The target is a putative lactoylglutathione lyase from Bifidobacterium.

Target sequence: MIDHLTLHVRDVARSVAFYSAALEPLCYMVKAHHEPTLGLGARDGTAHADFYLSPAPGGACPPPTHIAFRARDRAQVRAFHRAALAAGGTDNGAPGPRPYHPGYYAAFVLDPDGNNIEAVTDWSHPVDPRGASDPGNPVPAMDRAAATAGATTES

Starting binder sequence: NKKEEEELVEFLLKIGVEMGVKDPKAFRRTLKKQVRYAVEHLSEAKNYVITLKYIFKALAKKSKKKKHKKLLKKAKKALKAFEKSLKKEEKNQ

Predicted complex (target, then binder):
Amino acid sequence: MIDHLTLHVRDVARSVAFYSAALEPLCYMVKAHHEPTLGLGARDGTAHADFYLSPAPGGACPPPTHIAFRARDRAQVRAFHRAALAAGGTDNGAPGPRPYHPGYYAAFVLDPDGNNIEAVTDWSHPVDPRGASDPGNPVPAMDRAAATAGATTES
Amino acid sequence: NKKEEEELVEFLLKIGVEMGVKDPKAFRRTLKKQVRYAVEHLSEAKNYVITLKYIFKALAKKSKKKKHKKLLKKAKKALKAFEKSLKKEEKNQ
């Protein structure tokens, strides 16, 4: 389990404006402010931030990376895509099924620095135990192998 | 109250349009959501106000126009007043 991630960006204010809008449908908000660094986290009543934005050291552009955020359902994936585009992101994959896993549904947008930001839902993925509504002692809610073992086209 | 929320949103929207916001309708929705969240969640209102401040910082920096410094100060003043009123409301709960 990752506790937090720091993304180094060219312009923190620009990235905060982008991510606060793009991740709002995924229930994210600003949680921490240690200028020039800001942290975002779930609207879960805690002070925890798991996604931080810091200025790139020396002003150099870091290589683009890929980050996927869990969405609760397909509606959140679609809302993320609309919100991210409206916030100035670049379309990098419309909401839709992907062949990676049965039931995989995702959308992709490039952030202001060219990072590939994904929102994804897959019914076999466990609910995040640190999520707003379920902080319990998680056992994987879905055994992915068991859920996809009969990957016949019986549907 | 909702009238005061709408007045703040429209005031901030006018500033954003003067700063060259490309999609005023989408921007209005963003402002409305952040203002509404701050009012609905008083204990976290500071975080929503910080978000709004950074949104206007980003607008001012994107254009680099000198007159946008004045507009940013205007937006920050309104946001400071808003935060003060929310702290007062939280104390009364």

All structures and effects on binding here are a computer model's presumably reasonable guesses, not measurements.

## Design 1

Binder Arg29, in helix 2, makes no lasting contact with the target. What happens on swapping Arg29 to Glu?

Prediction: Binding is expected to stay about the same, and the starting design remains the incumbent. Glu29 also stays clear of the target, probably explaining why the charge reversal matters little.

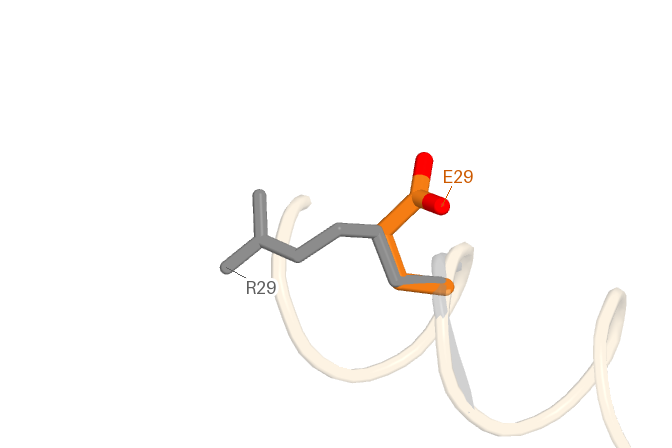
Arg29 to Glu, with no target residue near enough to draw; close-ups show the old side chain gray, the new one orange and target residues blue. Only one of the repeated predictions is pictured each time, with dashes for its possible hydrogen bonds; the text follows the consensus of the predictions, so the two can differ.

## Design 2

Binder Lys61, in helix 3, forms a salt bridge with Asp11 in a target loop. How does Lys61 to Tyr fare?

Prediction: This swap is expected to hurt badly. Tyr61 finds no steady partner, and binder Glu44 loses its salt bridge with target Lys31. A neutral ring presumably cannot replace a positive charge beside the aspartate.

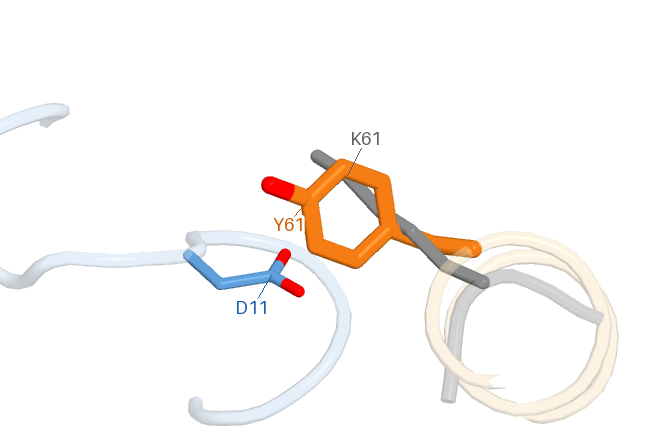
Lys61 to Tyr, with target Asp11.

## Design 3

Binder Tyr54, in helix 3, rests against target Ala13, Val16, His33 and Leu38 and hydrogen-bonds to His33. What does Tyr54 to Trp do?

Prediction: Expect it to hurt a great deal. Trp54 keeps Ala13, Val16 and Leu38 and reaches target Val12, but loses His33. Binder Thr51 gains contact with target Val30, while the Glu44 salt bridge disappears. The larger ring probably cannot reproduce tyrosine's fit and hydrogen bond.

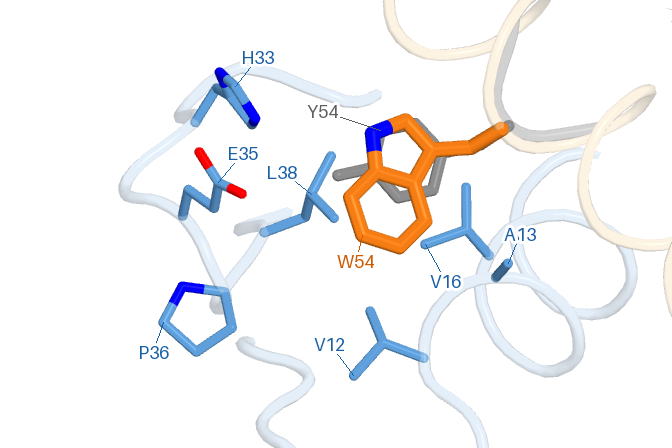
Tyr54 to Trp, with target residues including Val12, Val16, His33 and Leu38.

## Design 4

The incumbent still pairs its Lys61 with target Asp11. What follows from Lys61 to Ser?

Prediction: The swap is expected to hurt severely. Ser61 only grazes Asp11, and the binder shifts. Its Lys22, Asp23 and Phe27 pick up contacts at target Ala86 and Ala21, but its Lys33 salt bridge and Tyr37 contacts with target Glu24 are lost. As with tyrosine, the missing positive charge is the likely cause.

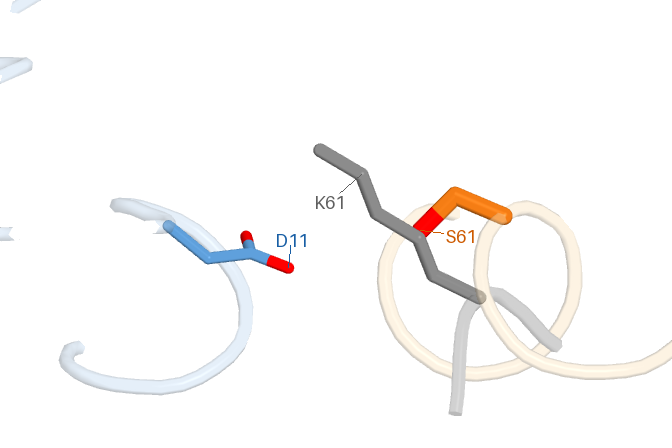
Lys61 to Ser, with target Asp11.

## Design 5

Binder Thr51, in helix 3, lightly brushes target Ser20 and Val30. How does Thr51 to Tyr turn out?

Prediction: It is expected to hurt greatly. The model cannot place this binder with confidence, so there are no reliable contacts to read. There may be too little room here for a ring.

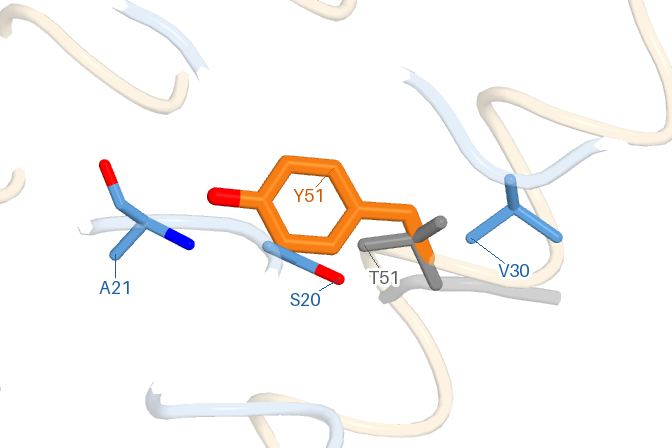
Thr51 to Tyr, with target Ser20, Ala21 and Val30.

## Design 6

Binder Lys33, in helix 2, lies against Glu24 on a target helix and forms a salt bridge with it. What is the effect of Lys33 to Ala?

Prediction: Trimming this side chain is expected to hurt. Ala33 hardly reaches Glu24, and the binder also loses its Glu44 salt bridge and the contact between its Asn47 and target Met29. Alanine likely lacks both the length and the charge needed.

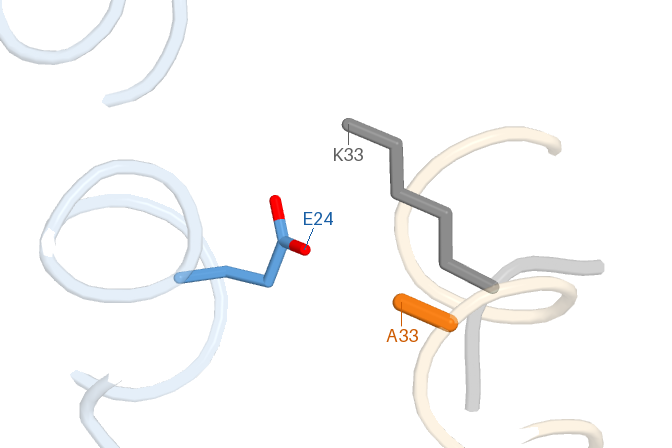
Lys33 to Ala, with target Glu24.

## Design 7

Binder Ile50, in helix 3, leans on His33 in a target strand. What comes of Ile50 to Leu?

Prediction: No real change is expected, and the incumbent stays. Leu50 meets His33 too, suggesting that either branched, nonpolar side chain serves.

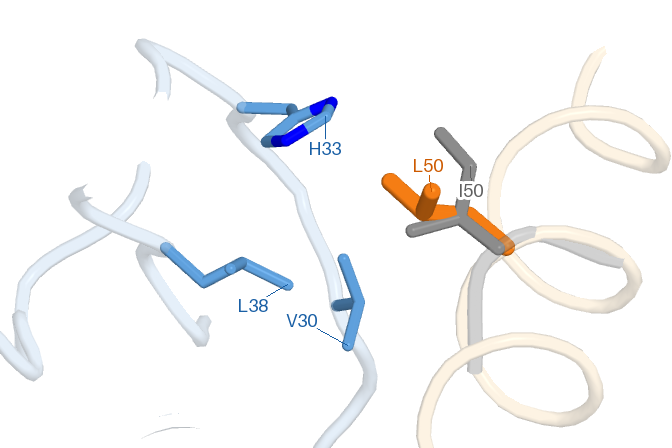
Ile50 to Leu, with target Val30, His33 and Leu38.

## Design 8

Binder Asn47, in helix 3, touches target strand residues Met29, Val30 and Lys31 and hydrogen-bonds to the Val30 backbone. How does Asn47 to Phe fare?

Prediction: This swap is expected to help, and the design becomes the incumbent. Phe47 lies across Val30, Lys31 and Ala32 of the target. Covering the strand with a broad nonpolar face apparently outweighs losing the hydrogen bond, the Met29 contact and the Glu44 salt bridge.

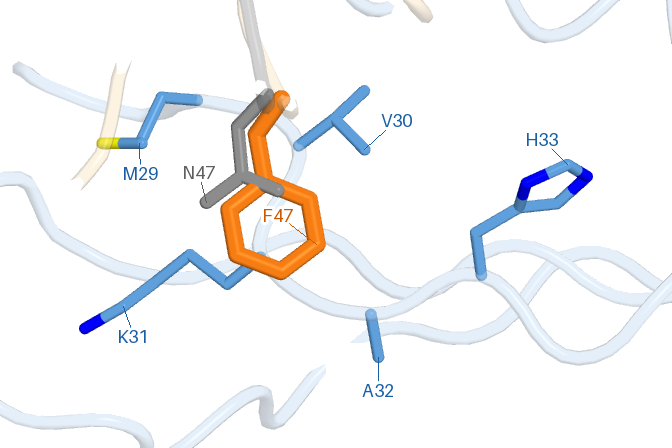
Asn47 to Phe, with target Met29 through His33.

## Design 9

In the incumbent, now carrying Phe47, Tyr54 still sits among target Ala13, Val16, His33 and Leu38, hydrogen-bonded to His33. What about Tyr54 to Asp?

Prediction: Aspartate is expected to hurt badly. No trustworthy binding arrangement emerges. A short, charged side chain is probably a poor match for this largely nonpolar patch.

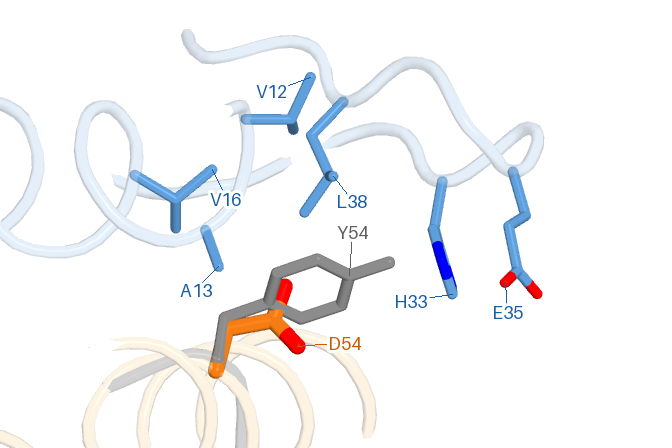
Tyr54 to Asp, overlaid on the incumbent's pose, with target residues including Val16, His33, Glu35 and Leu38.

## Design 10

Binder Tyr54 offers that same patch a ring and a hydrogen bond to target His33. What does Tyr54 to Gln do?

Prediction: The change is expected to hurt substantially. Gln54 retains Ala13 and Val16 but loses His33 and Leu38. Taken with tryptophan and aspartate, this suggests the site needs tyrosine's particular shape and hydroxyl.

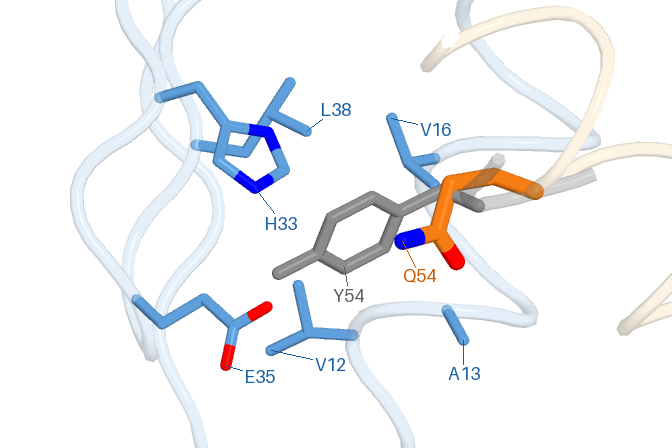
Tyr54 to Gln, with target residues including Ala13, Val16, His33 and Leu38.

## Design 11

Binder Ala58, in helix 3, nestles against Ala13 on a target helix. What happens with Ala58 to Pro?

Prediction: Proline is expected to hurt severely. The binder's placement becomes uncertain. Lacking a backbone amide hydrogen, proline may distort the helix that also carries Tyr54 and Lys61.

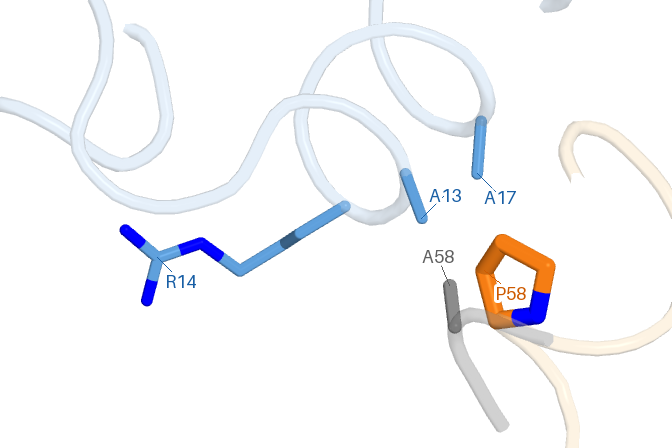
Ala58 to Pro, with target Ala13, Arg14 and Ala17.

## Design 12

Binder Gln34, in helix 2, makes only glancing contact with target Ser20. How does Gln34 to Met turn out?

Prediction: It is expected to hurt. Met34 skims Ser20 just as lightly, so the contacts do not explain the decline.

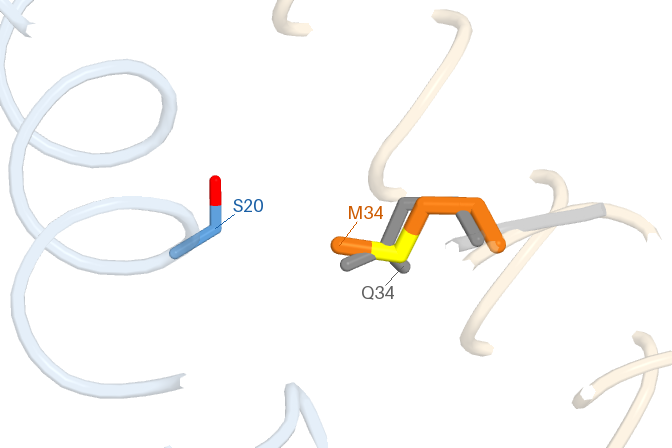
Gln34 to Met, with target Ser20.

## Design 13

In the incumbent, Tyr37 of helix 2 lies against target Glu24 and Arg43 and hydrogen-bonds to both. What is the effect of Tyr37 to Glu?

Prediction: This swap is expected to hurt. Glu37 keeps only a faint contact with Arg43. Although its charge complements arginine, it probably cannot span both partners as tyrosine does, and Glu24 may repel it.

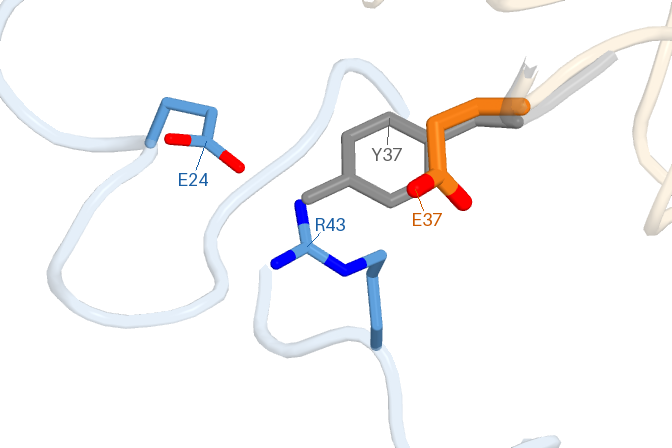
Tyr37 to Glu, with target Glu24 and Arg43.

## Design 14

Binder Tyr37 still links target Glu24 and Arg43. What follows from Tyr37 to Val?

Prediction: Expect this one to hurt greatly. Valine holds no steady target contact, and a new hydrogen bond from binder Tyr48 to Arg43 does not compensate. Shorter than glutamate and nonpolar, valine likely has even less to offer this charged pair.

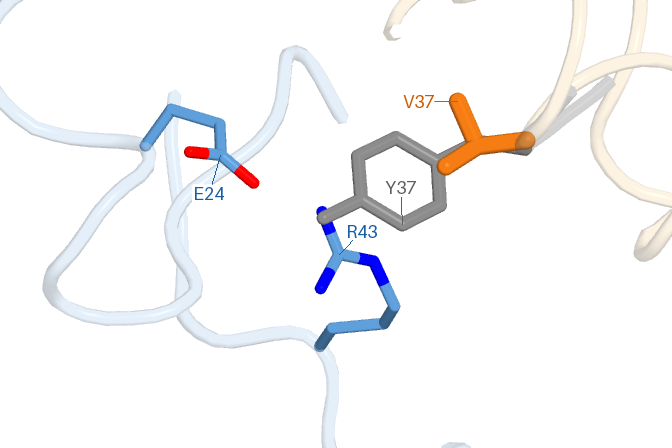
Tyr37 to Val, with target Glu24 and Arg43.

## Design 15

Binder Thr30, in helix 2, just brushes Ala21 on a target helix. How does Thr30 to Phe fare?

Prediction: The swap is expected to help, making this design the incumbent. Phe30 settles against target Ser20, Ala21 and Glu24. In a binder loop, Lys22 gains a hydrogen bond to the backbone of target Leu85, and Asp23 meets target Ala86. The ring probably fills space that threonine left open.

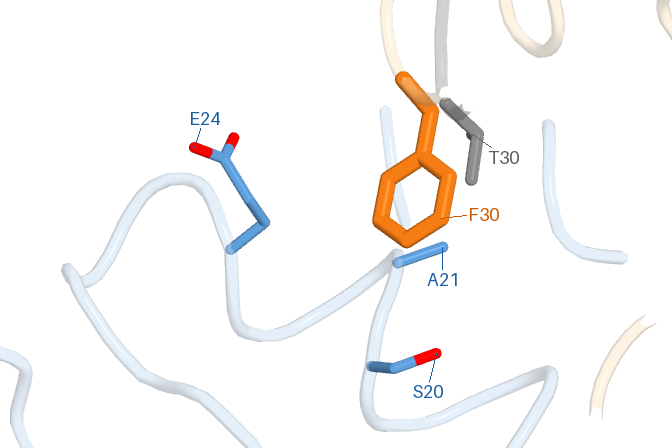
Thr30 to Phe, with target Ser20, Ala21 and Glu24.

## Design 16

With Phe30 and Phe47 in place, binder loop residue Lys22 hydrogen-bonds to the backbone of target Leu85. What does Lys22 to Glu do?

Prediction: Reversing this charge is expected to hurt badly. The model finds no convincing placement for the binder. Lysine can donate a hydrogen bond to a backbone carbonyl, whereas glutamate cannot and may be repelled.

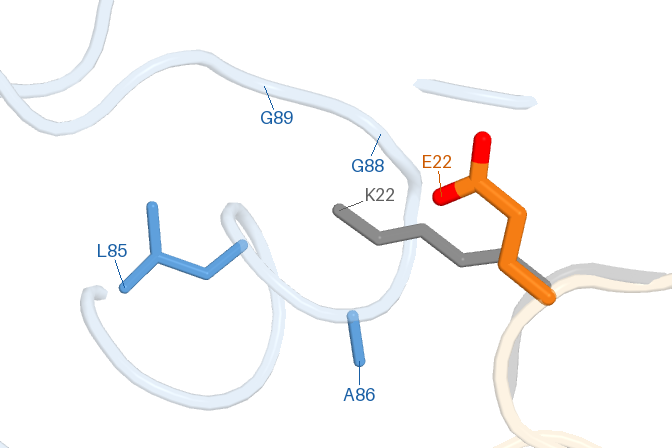
Lys22 to Glu, overlaid on the incumbent's pose, with target Leu85, Ala86, Gly88 and Gly89.

## What the target wants

Design 15 is the best overall, carrying Asn47 to Phe and Thr30 to Phe. It is predicted to bind far better than the starting design, with a confidently modelled interface.

Final binder sequence: NKKEEEELVEFLLKIGVEMGVKDPKAFRRFLKKQVRYAVEHLSEAKFYVITLKYIFKALAKKSKKKKHKKLLKKAKKALKAFEKSLKKEEKNQ

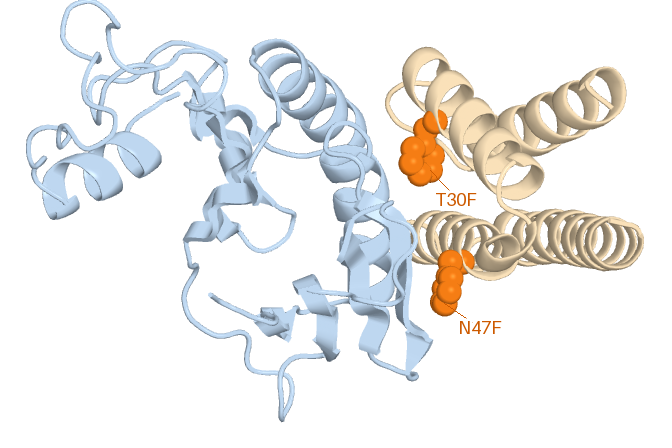
The final complex, with the target pale blue, the binder pale orange and side chains that differ from the start as orange spheres.

The predictions favor aromatic rings at distinct sites: binder Phe30 against the target helix around Ala21, Phe47 over the strand from Val30 to Ala32, and Tyr54 in the patch by Val16 and Leu38. In the final design, Tyr54 hydrogen-bonds to both target His33 and Glu35.

Around these, the predictions favor long side chains with polar tips: binder Lys61 for target Asp11, Lys33 for Glu24, Tyr37 for Glu24 and Arg43, and Lys22 for the Leu85 backbone. Binder position 50 accepts isoleucine or leucine, and position 29 tolerates either charge.

The predictions argue against replacing those lysines or tyrosines, and against tyrosine at binder position 51, proline at 58 and methionine at 34. Added bulk appears useful only where it fits the target's surface.